# Substitutions in an antibody Fv against a lipoyl-binding domain-containing protein

The target was a lipoyl-binding domain-containing protein: MRLEAVILPELGTGPDMPIVVSHWYAGRGEIVWEGDRLVEVLAGPLTFDVSAPATGRLVEIRGREDDLVEPGSVLGYVAPDDERDGGDDDATERNGGNGERGPGESPRRSGRPR

The starting Fv, with its heavy (HC) and light (LC) chains each numbered sequentially, was: VH: QVQLVQSGAEVKKPGASVKVSCKGSGYPSILREIHWVRQAPGQRLEWIGEIFSSPDRTYYNQKFKGRVTLTVDISASTAYMELSSLRSEDTAVYYCARAKLMDGGILTFPVWGQGTLVTVSS VL: DVVMTQSPLSLPVTPGEPASISCRSSQSLVNILGSNALNWYLQKPGQSPQLLIYGASNRFSGVPDRFSGSGSGTDFTLKISRVEAEDVGVYYCMQTLQYPYTFGQGTKVEIK

Predicted complex (target, then binder):
Amino acid sequence: MRLEAVILPELGTGPDMPIVVSHWYAGRGEIVWEGDRLVEVLAGPLTFDVSAPATGRLVEIRGREDDLVEPGSVLGYVAPDDERDGGDDDATERNGGNGERGPGESPRRSGRPR
Amino acid sequence: QVQLVQSGAEVKKPGASVKVSCKGSGYPSILREIHWVRQAPGQRLEWIGEIFSSPDRTYYNQKFKGRVTLTVDISASTAYMELSSLRSEDTAVYYCARAKLMDGGILTFPVWGQGTLVTVSS
Amino acid sequence: DVVMTQSPLSLPVTPGEPASISCRSSQSLVNILGSNALNWYLQKPGQSPQLLIYGASNRFSGVPDRFSGSGSGTDFTLKISRVEAEDVGVYYCMQTLQYPYTFGQGTKVEIK
């Protein structure tokens, strides 16, 4: 099975900035699209979103909440869309959400305040 | 092939609520991240908020706090925006859009619904 | 909120001639990767917006090469090298650096 890695890119935060996983926007087994925001990381006071490298099923999550990660870390894997079963795979019900958060103050880089 | 189709025009009285639907075509995950934007006559586009379908997360423009509710029904492949306590100033075309994060970490809206006119008048 | 200011607001153009639209933000739009979180949309008459340019200078798929974007930080420009009849509509810049995401006032391009 061909897998595409969800990789934390090099950030402009310098080599000694601790980076931790904040949360995932998608769950294991869900279909994601290339460019979907998948996981938020925290680089000090700033947030950064890592996106899906390809359309397909998110088959593995390696970066869990509060895990320390580094640029180049594999945070998960996507199995490309051509390996999907082609049927309706959205049978999972979703509970009402309550994670409403506005962005904080104005960041100077891609990261968003908590 | 990704397509967002919105519900038809609505006419409402002040104080009422409206619920606009946005049905996605294609993969079930087409509604993973949906944004809502409105445009009042002669006014600029105005971002209302966003919703992630799993885990449930919403972010609202504070201008609409307390009056807007975003939801997704995954089994129906449909996102909803409900706006309550309507005023004449809420007369606008309401759009849903599917987000994509492009190279360089740039959030964009490459796919839009056709828009839903909501008219608030007595 | 980040304020986005476009100039001009109305731009009558003779077909075949260039057009230039300015967008200024109240604060820098450079993100942590060094890219500009600034996009351009075209809303043709009676249509929903369509993405033209992302990250200040990158053409979206299918957008003709007569459209180009430039700028960094707080000052951005969209250029149309030779305006065609199908280019009429309202052009919006939009920042997606921070919540709430905001649009410029729009620039109406029309054939005179």

All structures and binding outcomes here are predictions, with no experimental measurements behind them.

## 1. I to L at LC position 32

LC I32, in CDR-L1, lay against target T13, L46, F48 and R109. When leucine was modeled there, the complex was stabilized, and the mutant became the template. LC L32 kept all but the R109 contact and formed a backbone-to-backbone hydrogen bond with target G12, while the shifted pose cost HC S54 its hydrogen bond to target R94. Moving the side-chain branch away from the backbone may have let the loop approach G12.

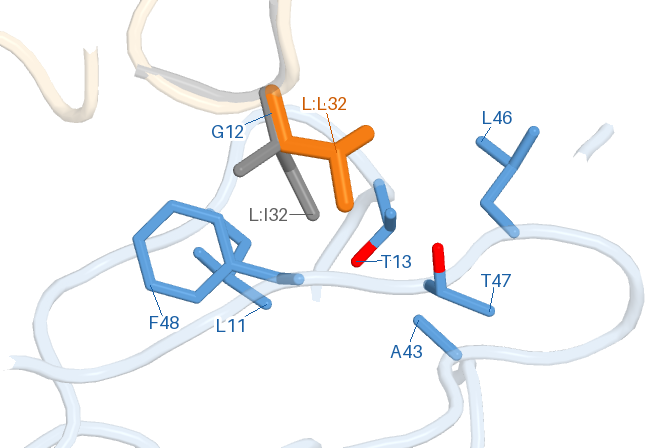
I to L at LC position 32, with the old side chain in gray, the new one in orange and target residues, including G12, T13, L46 and F48, in blue. In every panel, a dashed line is a polar contact in that particular model; the text follows the consensus of the predictions, so the two can differ.

## 2. R to L at HC position 57

HC R57, in CDR-H2, touched target H23, hydrogen-bonded to the W24 backbone and formed a salt bridge with E65, though it lay near the like-charged R108. Predicted binding deteriorated sharply with leucine. No reliable pose emerged, possibly because leucine could replace neither the charge nor the hydrogen bond.

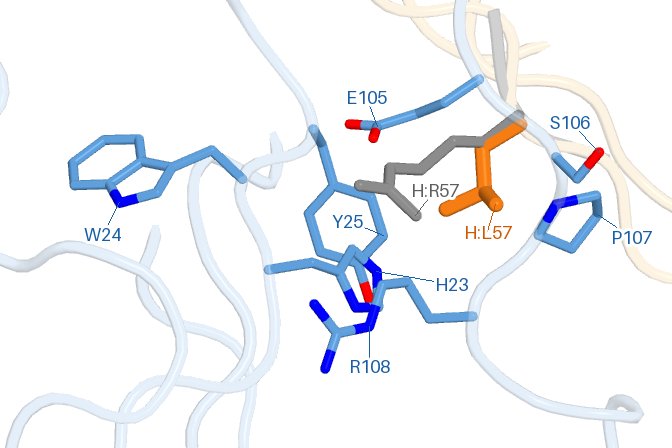
R to L at HC position 57, overlaid on the template pose near target H23, W24 and R108.

## 3. E to R at HC position 50

HC E50, in CDR-H2, formed a salt bridge with target R37. Against the template, the arginine mutant was computed to be far worse. It could not be placed with confidence, probably because the substitution turned attraction to R37 into repulsion.

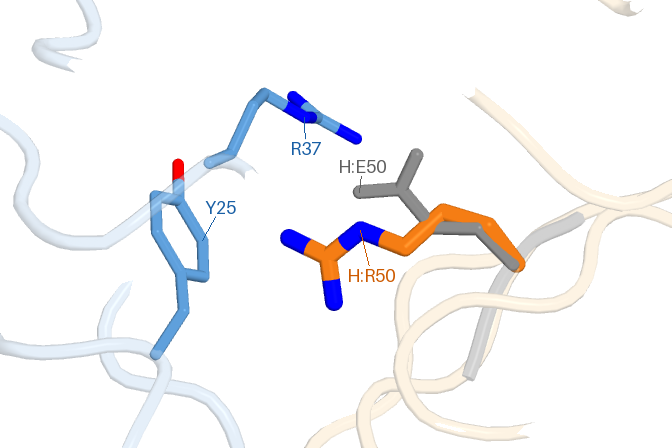
E to R at HC position 50, overlaid on the template pose beside target Y25 and R37.

## 4. Y to W at HC position 59

HC Y59, in CDR-H2, hydrogen-bonded to target H23. Tryptophan brought a loss of predicted affinity. It only grazed target E105 and R114, and LC L32 left target T13 as the pose moved. The larger ring, lacking a hydroxyl, apparently could not reproduce the bond to H23.

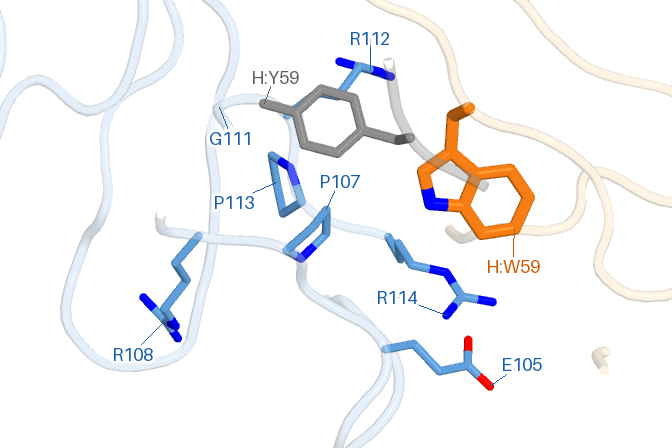
Y to W at HC position 59, with target E105, P107 and R114.

## 5. E to D at HC position 33

HC E33, in CDR-H1, also formed a salt bridge with target R37. When aspartate was modeled, the complex was strongly destabilized. No dependable pose remained. Aspartate keeps the charge but is a methylene shorter, suggesting that the acid needed glutamate's reach.

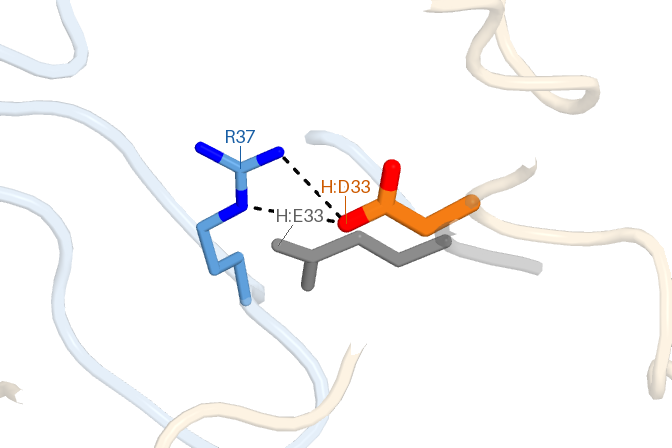
E to D at HC position 33, with target R37.

## 6. R to L at HC position 98

HC R98, in CDR-H3, rested on target W33 and formed a salt bridge with D36. Computed binding deteriorated greatly after substitution with leucine. The mutant's placement was uncertain, but a shorter, neutral side chain presumably could not make up for the lost pairing with D36.

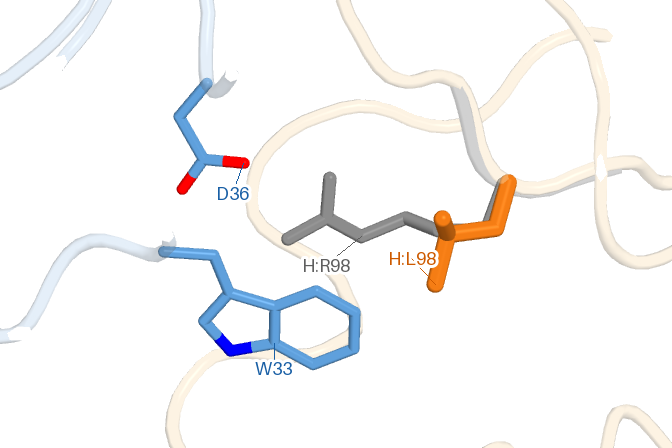
R to L at HC position 98, overlaid on the template pose beside target W33 and D36.

## 7. S to K at HC position 53

HC S53, in CDR-H2, had no consistent contact with the target. The lysine mutant was predicted to be about equivalent to the template, which was retained. HC K53 merely brushed target Y25. In the shifted pose, HC Y27 reached target I31, and HC S54 gained packing on target E30 and a backbone hydrogen bond with G27, but HC R32 lost its bond to the target I31 backbone. These changes may have offset one another.

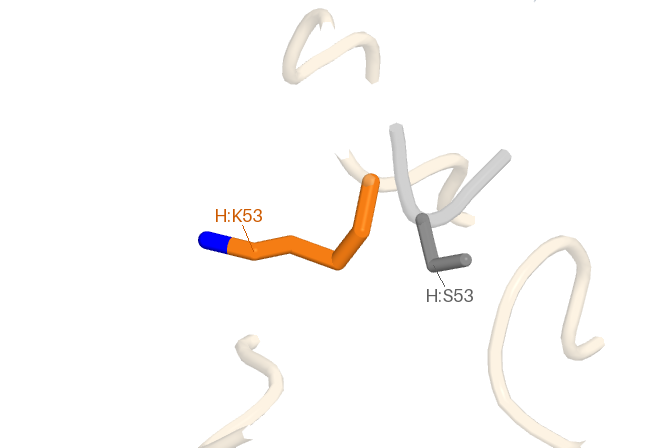
S to K at HC position 53, with no target residue near enough to be drawn.

## 8. K to L at HC position 100

HC K100, in CDR-H3, lay against target G35. The leucine mutant lost predicted affinity. HC L100 touched target W33 and D36 as well as G35, but the pose moved, separating HC R32 from target V32 and LC L32 from target T13. The losses elsewhere seemed to outweigh the added local packing.

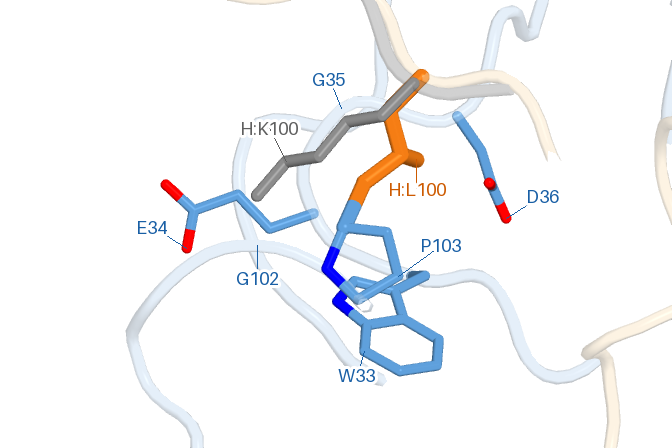
K to L at HC position 100, with target W33, G35 and D36.

## 9. L to Y at HC position 101

HC L101, in CDR-H3, made a backbone-to-backbone hydrogen bond with target G35 and fitted against R37, D49 and S51. With tyrosine, the modeled complex was severely destabilized. No pose could be assigned reliably. The ring may have been too bulky for this site, pulling the backbone away from G35.

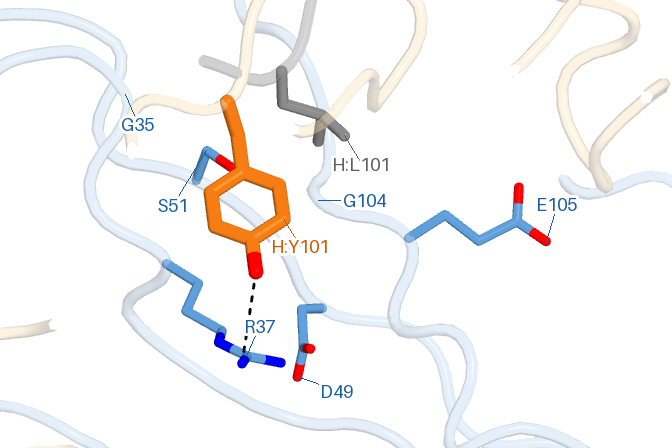
L to Y at HC position 101, with target G35, R37, D49 and S51.

## 10. I to A at HC position 30

HC I30, in CDR-H1, touched target W33. Predicted binding improved with alanine, and this mutant became the template. HC A30 still touched W33 in a shifted pose, so the contacts did not explain the gain. The smaller side chain may simply have fitted more easily beside the indole ring.

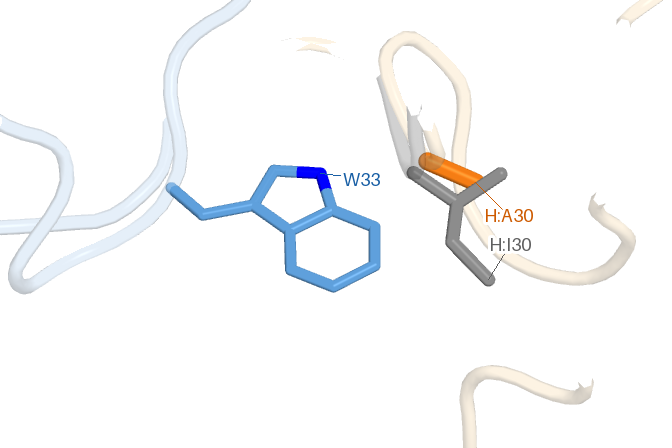
I to A at HC position 30, with target W33.

## 11. L to I at HC position 107

HC L107, in CDR-H3, packed against target R37. Relative to the template, the isoleucine mutant was computed to be worse. The pose moved but the R37 contact persisted, leaving no evident cause. The site may have preferred leucine's particular shape.

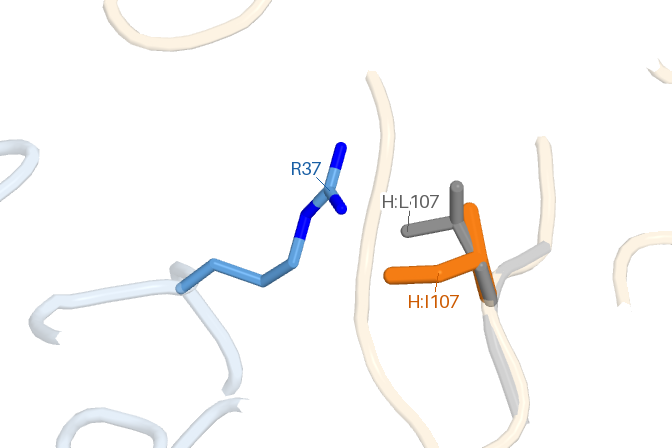
L to I at HC position 107, with target R37.

## 12. D to T at HC position 103

HC D103, in CDR-H3, made no persistent target contact in the template. Threonine left predicted affinity near parity and was not carried forward. HC T103 likewise found no steady partner. As the pose shifted, target R109 gained a salt bridge with HC E50 and packing with LC Y99, perhaps balancing the loss of the hydrogen bond between HC Y59 and target H23.

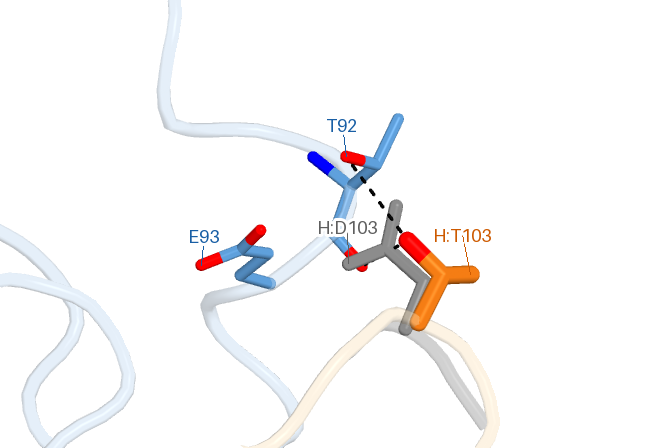
D to T at HC position 103, with target T92 and E93.

## 13. S to L at HC position 54

HC S54, in CDR-H2, lightly touched target Y25, A26, G27 and E30. When leucine was modeled, the complex was destabilized. HC L54 packed against target E30, but the pose changed and HC Y59 lost its hydrogen bond to target H23. A larger nonpolar group probably suited this acidic neighbor less well than serine did.

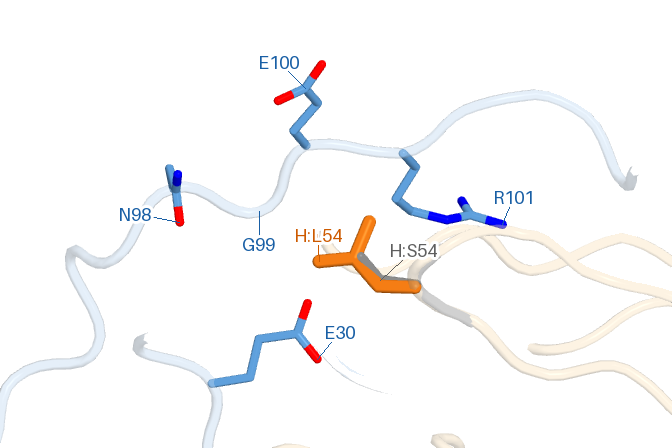
S to L at HC position 54, with target E30, E100 and R101.

## 14. Y to R at LC position 99

LC Y99, in CDR-L3, made only glancing contact with target R37. Computed binding improved after substitution with arginine, and the mutant became the template. LC R99 sat close to R37, a normally unfavorable meeting of like charges, but in the shifted pose LC Y101 gained a hydrogen bond to that same target residue. The benefit may therefore have been indirect.

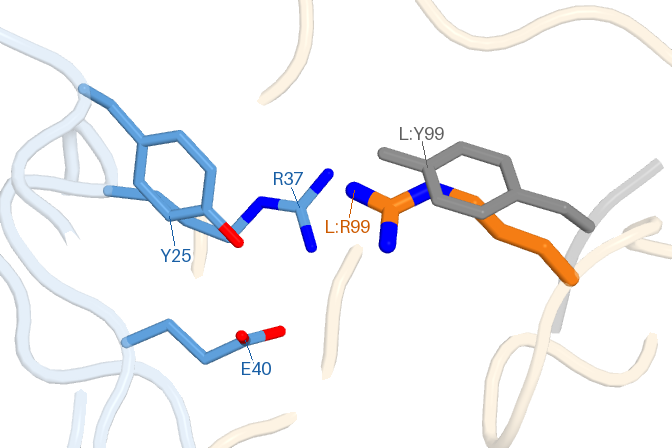
Y to R at LC position 99, with target Y25, R37 and E40.

## 15. L to Y at LC position 33

LC L33, in CDR-L1, rested on target P9 and F48. The tyrosine mutant was predicted to be worse than the template. LC Y33 kept those contacts, reached target L11 and hydrogen-bonded to the D49 backbone. These additions did not account for the decline, although the accompanying change of pose may have carried a cost.

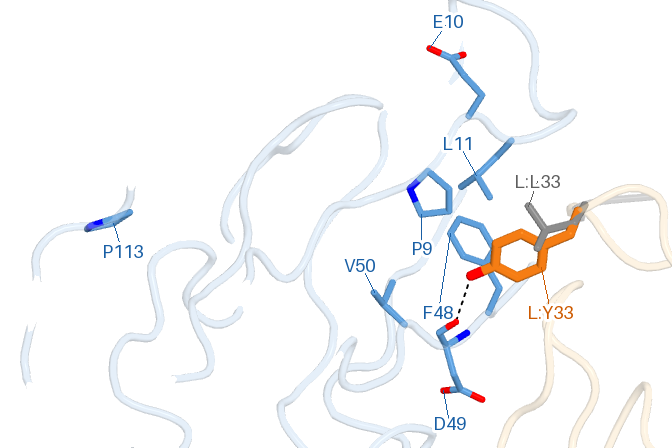
L to Y at LC position 33, with target P9, L11, F48 and D49.

## 16. L to E at HC position 107

In the template, HC L107 still lay against target R37. Glutamate produced a loss of predicted affinity. HC E107 kept the packing and added a salt bridge with R37 in a shifted pose. As with isoleucine, leucine's shape may have been missed, and another acid near an arginine already paired with HC E33 and E50 may not have repaid the cost of shedding water.

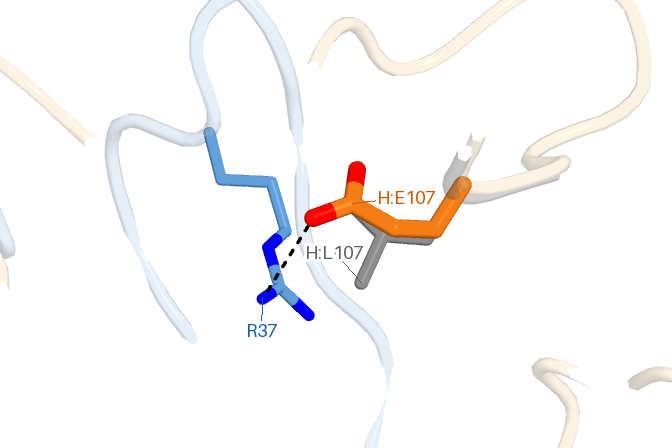
L to E at HC position 107, with target R37.

## 17. R to L at HC position 32

HC R32, in CDR-H1, formed salt bridges with target E30 and D36, packed against them and V32, and hydrogen-bonded to the I31 backbone. When leucine was modeled, the complex was greatly destabilized. HC L32 held no lasting target contact. The pose shifted, taking HC S29 out of packing contact with target I31, although HC S54 gained a backbone hydrogen bond with target A26. Leucine presumably lacked both the length and the charge for this acidic patch.

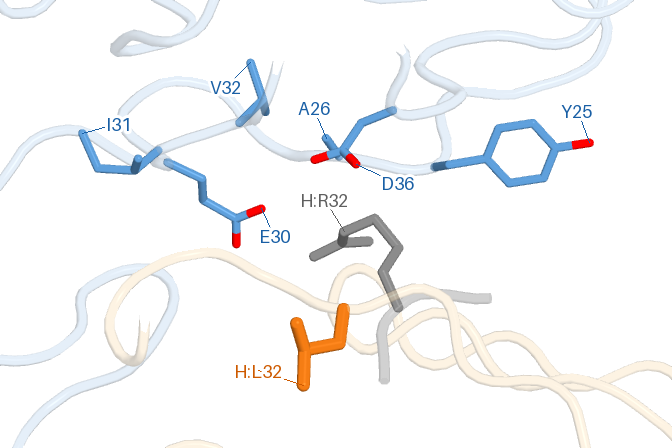
R to L at HC position 32, with target E30, I31, V32 and D36.

## The best design and the target's preferences

The best design combined I to L at LC position 32, I to A at HC position 30 and Y to R at LC position 99. Its interface was modeled with confidence, and it was predicted to bind far better than the starting Fv.

Its sequence was: VH: QVQLVQSGAEVKKPGASVKVSCKGSGYPSALREIHWVRQAPGQRLEWIGEIFSSPDRTYYNQKFKGRVTLTVDISASTAYMELSSLRSEDTAVYYCARAKLMDGGILTFPVWGQGTLVTVSS VL: DVVMTQSPLSLPVTPGEPASISCRSSQSLVNLLGSNALNWYLQKPGQSPQLLIYGASNRFSGVPDRFSGSGSGTDFTLKISRVEAEDVGVYYCMQTLQRPYTFGQGTKVEIK

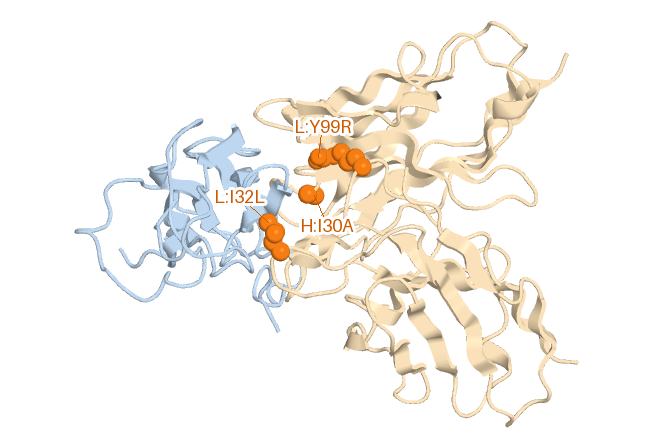
The whole final complex, with the target in pale blue, the binder in pale orange and the substituted side chains as orange spheres.

The predictions favored long, complementary charges at the center of the interface: glutamates at HC 33 and 50 for target R37, and arginines at HC 32 and 98 for the acidic patch of target E30 and D36. Arginine was also preferred at HC 57, beside target H23 and Y25. Each tested substitution that shortened, reversed or removed one of these charged groups caused a large predicted loss. Arginine at LC 99 was favored despite the neighboring positive charge of target R37.

Around this center, the predictions favored closely fitted side chains. These were leucines at HC 101 and 107 against target R37, leucines at LC 32 and 33 on the nonpolar surface around target F48, and a small alanine at HC 30 beside target W33. Serine at HC 54, tyrosine at HC 59 and lysine at HC 100 outperformed their more hydrophobic replacements, whereas HC 53 and 103 each tolerated the substitution tried. The predictions argued against replacing fitted leucines with tyrosine, putting leucine in place of polar contact residues, and judging a substitution by its added local contacts alone.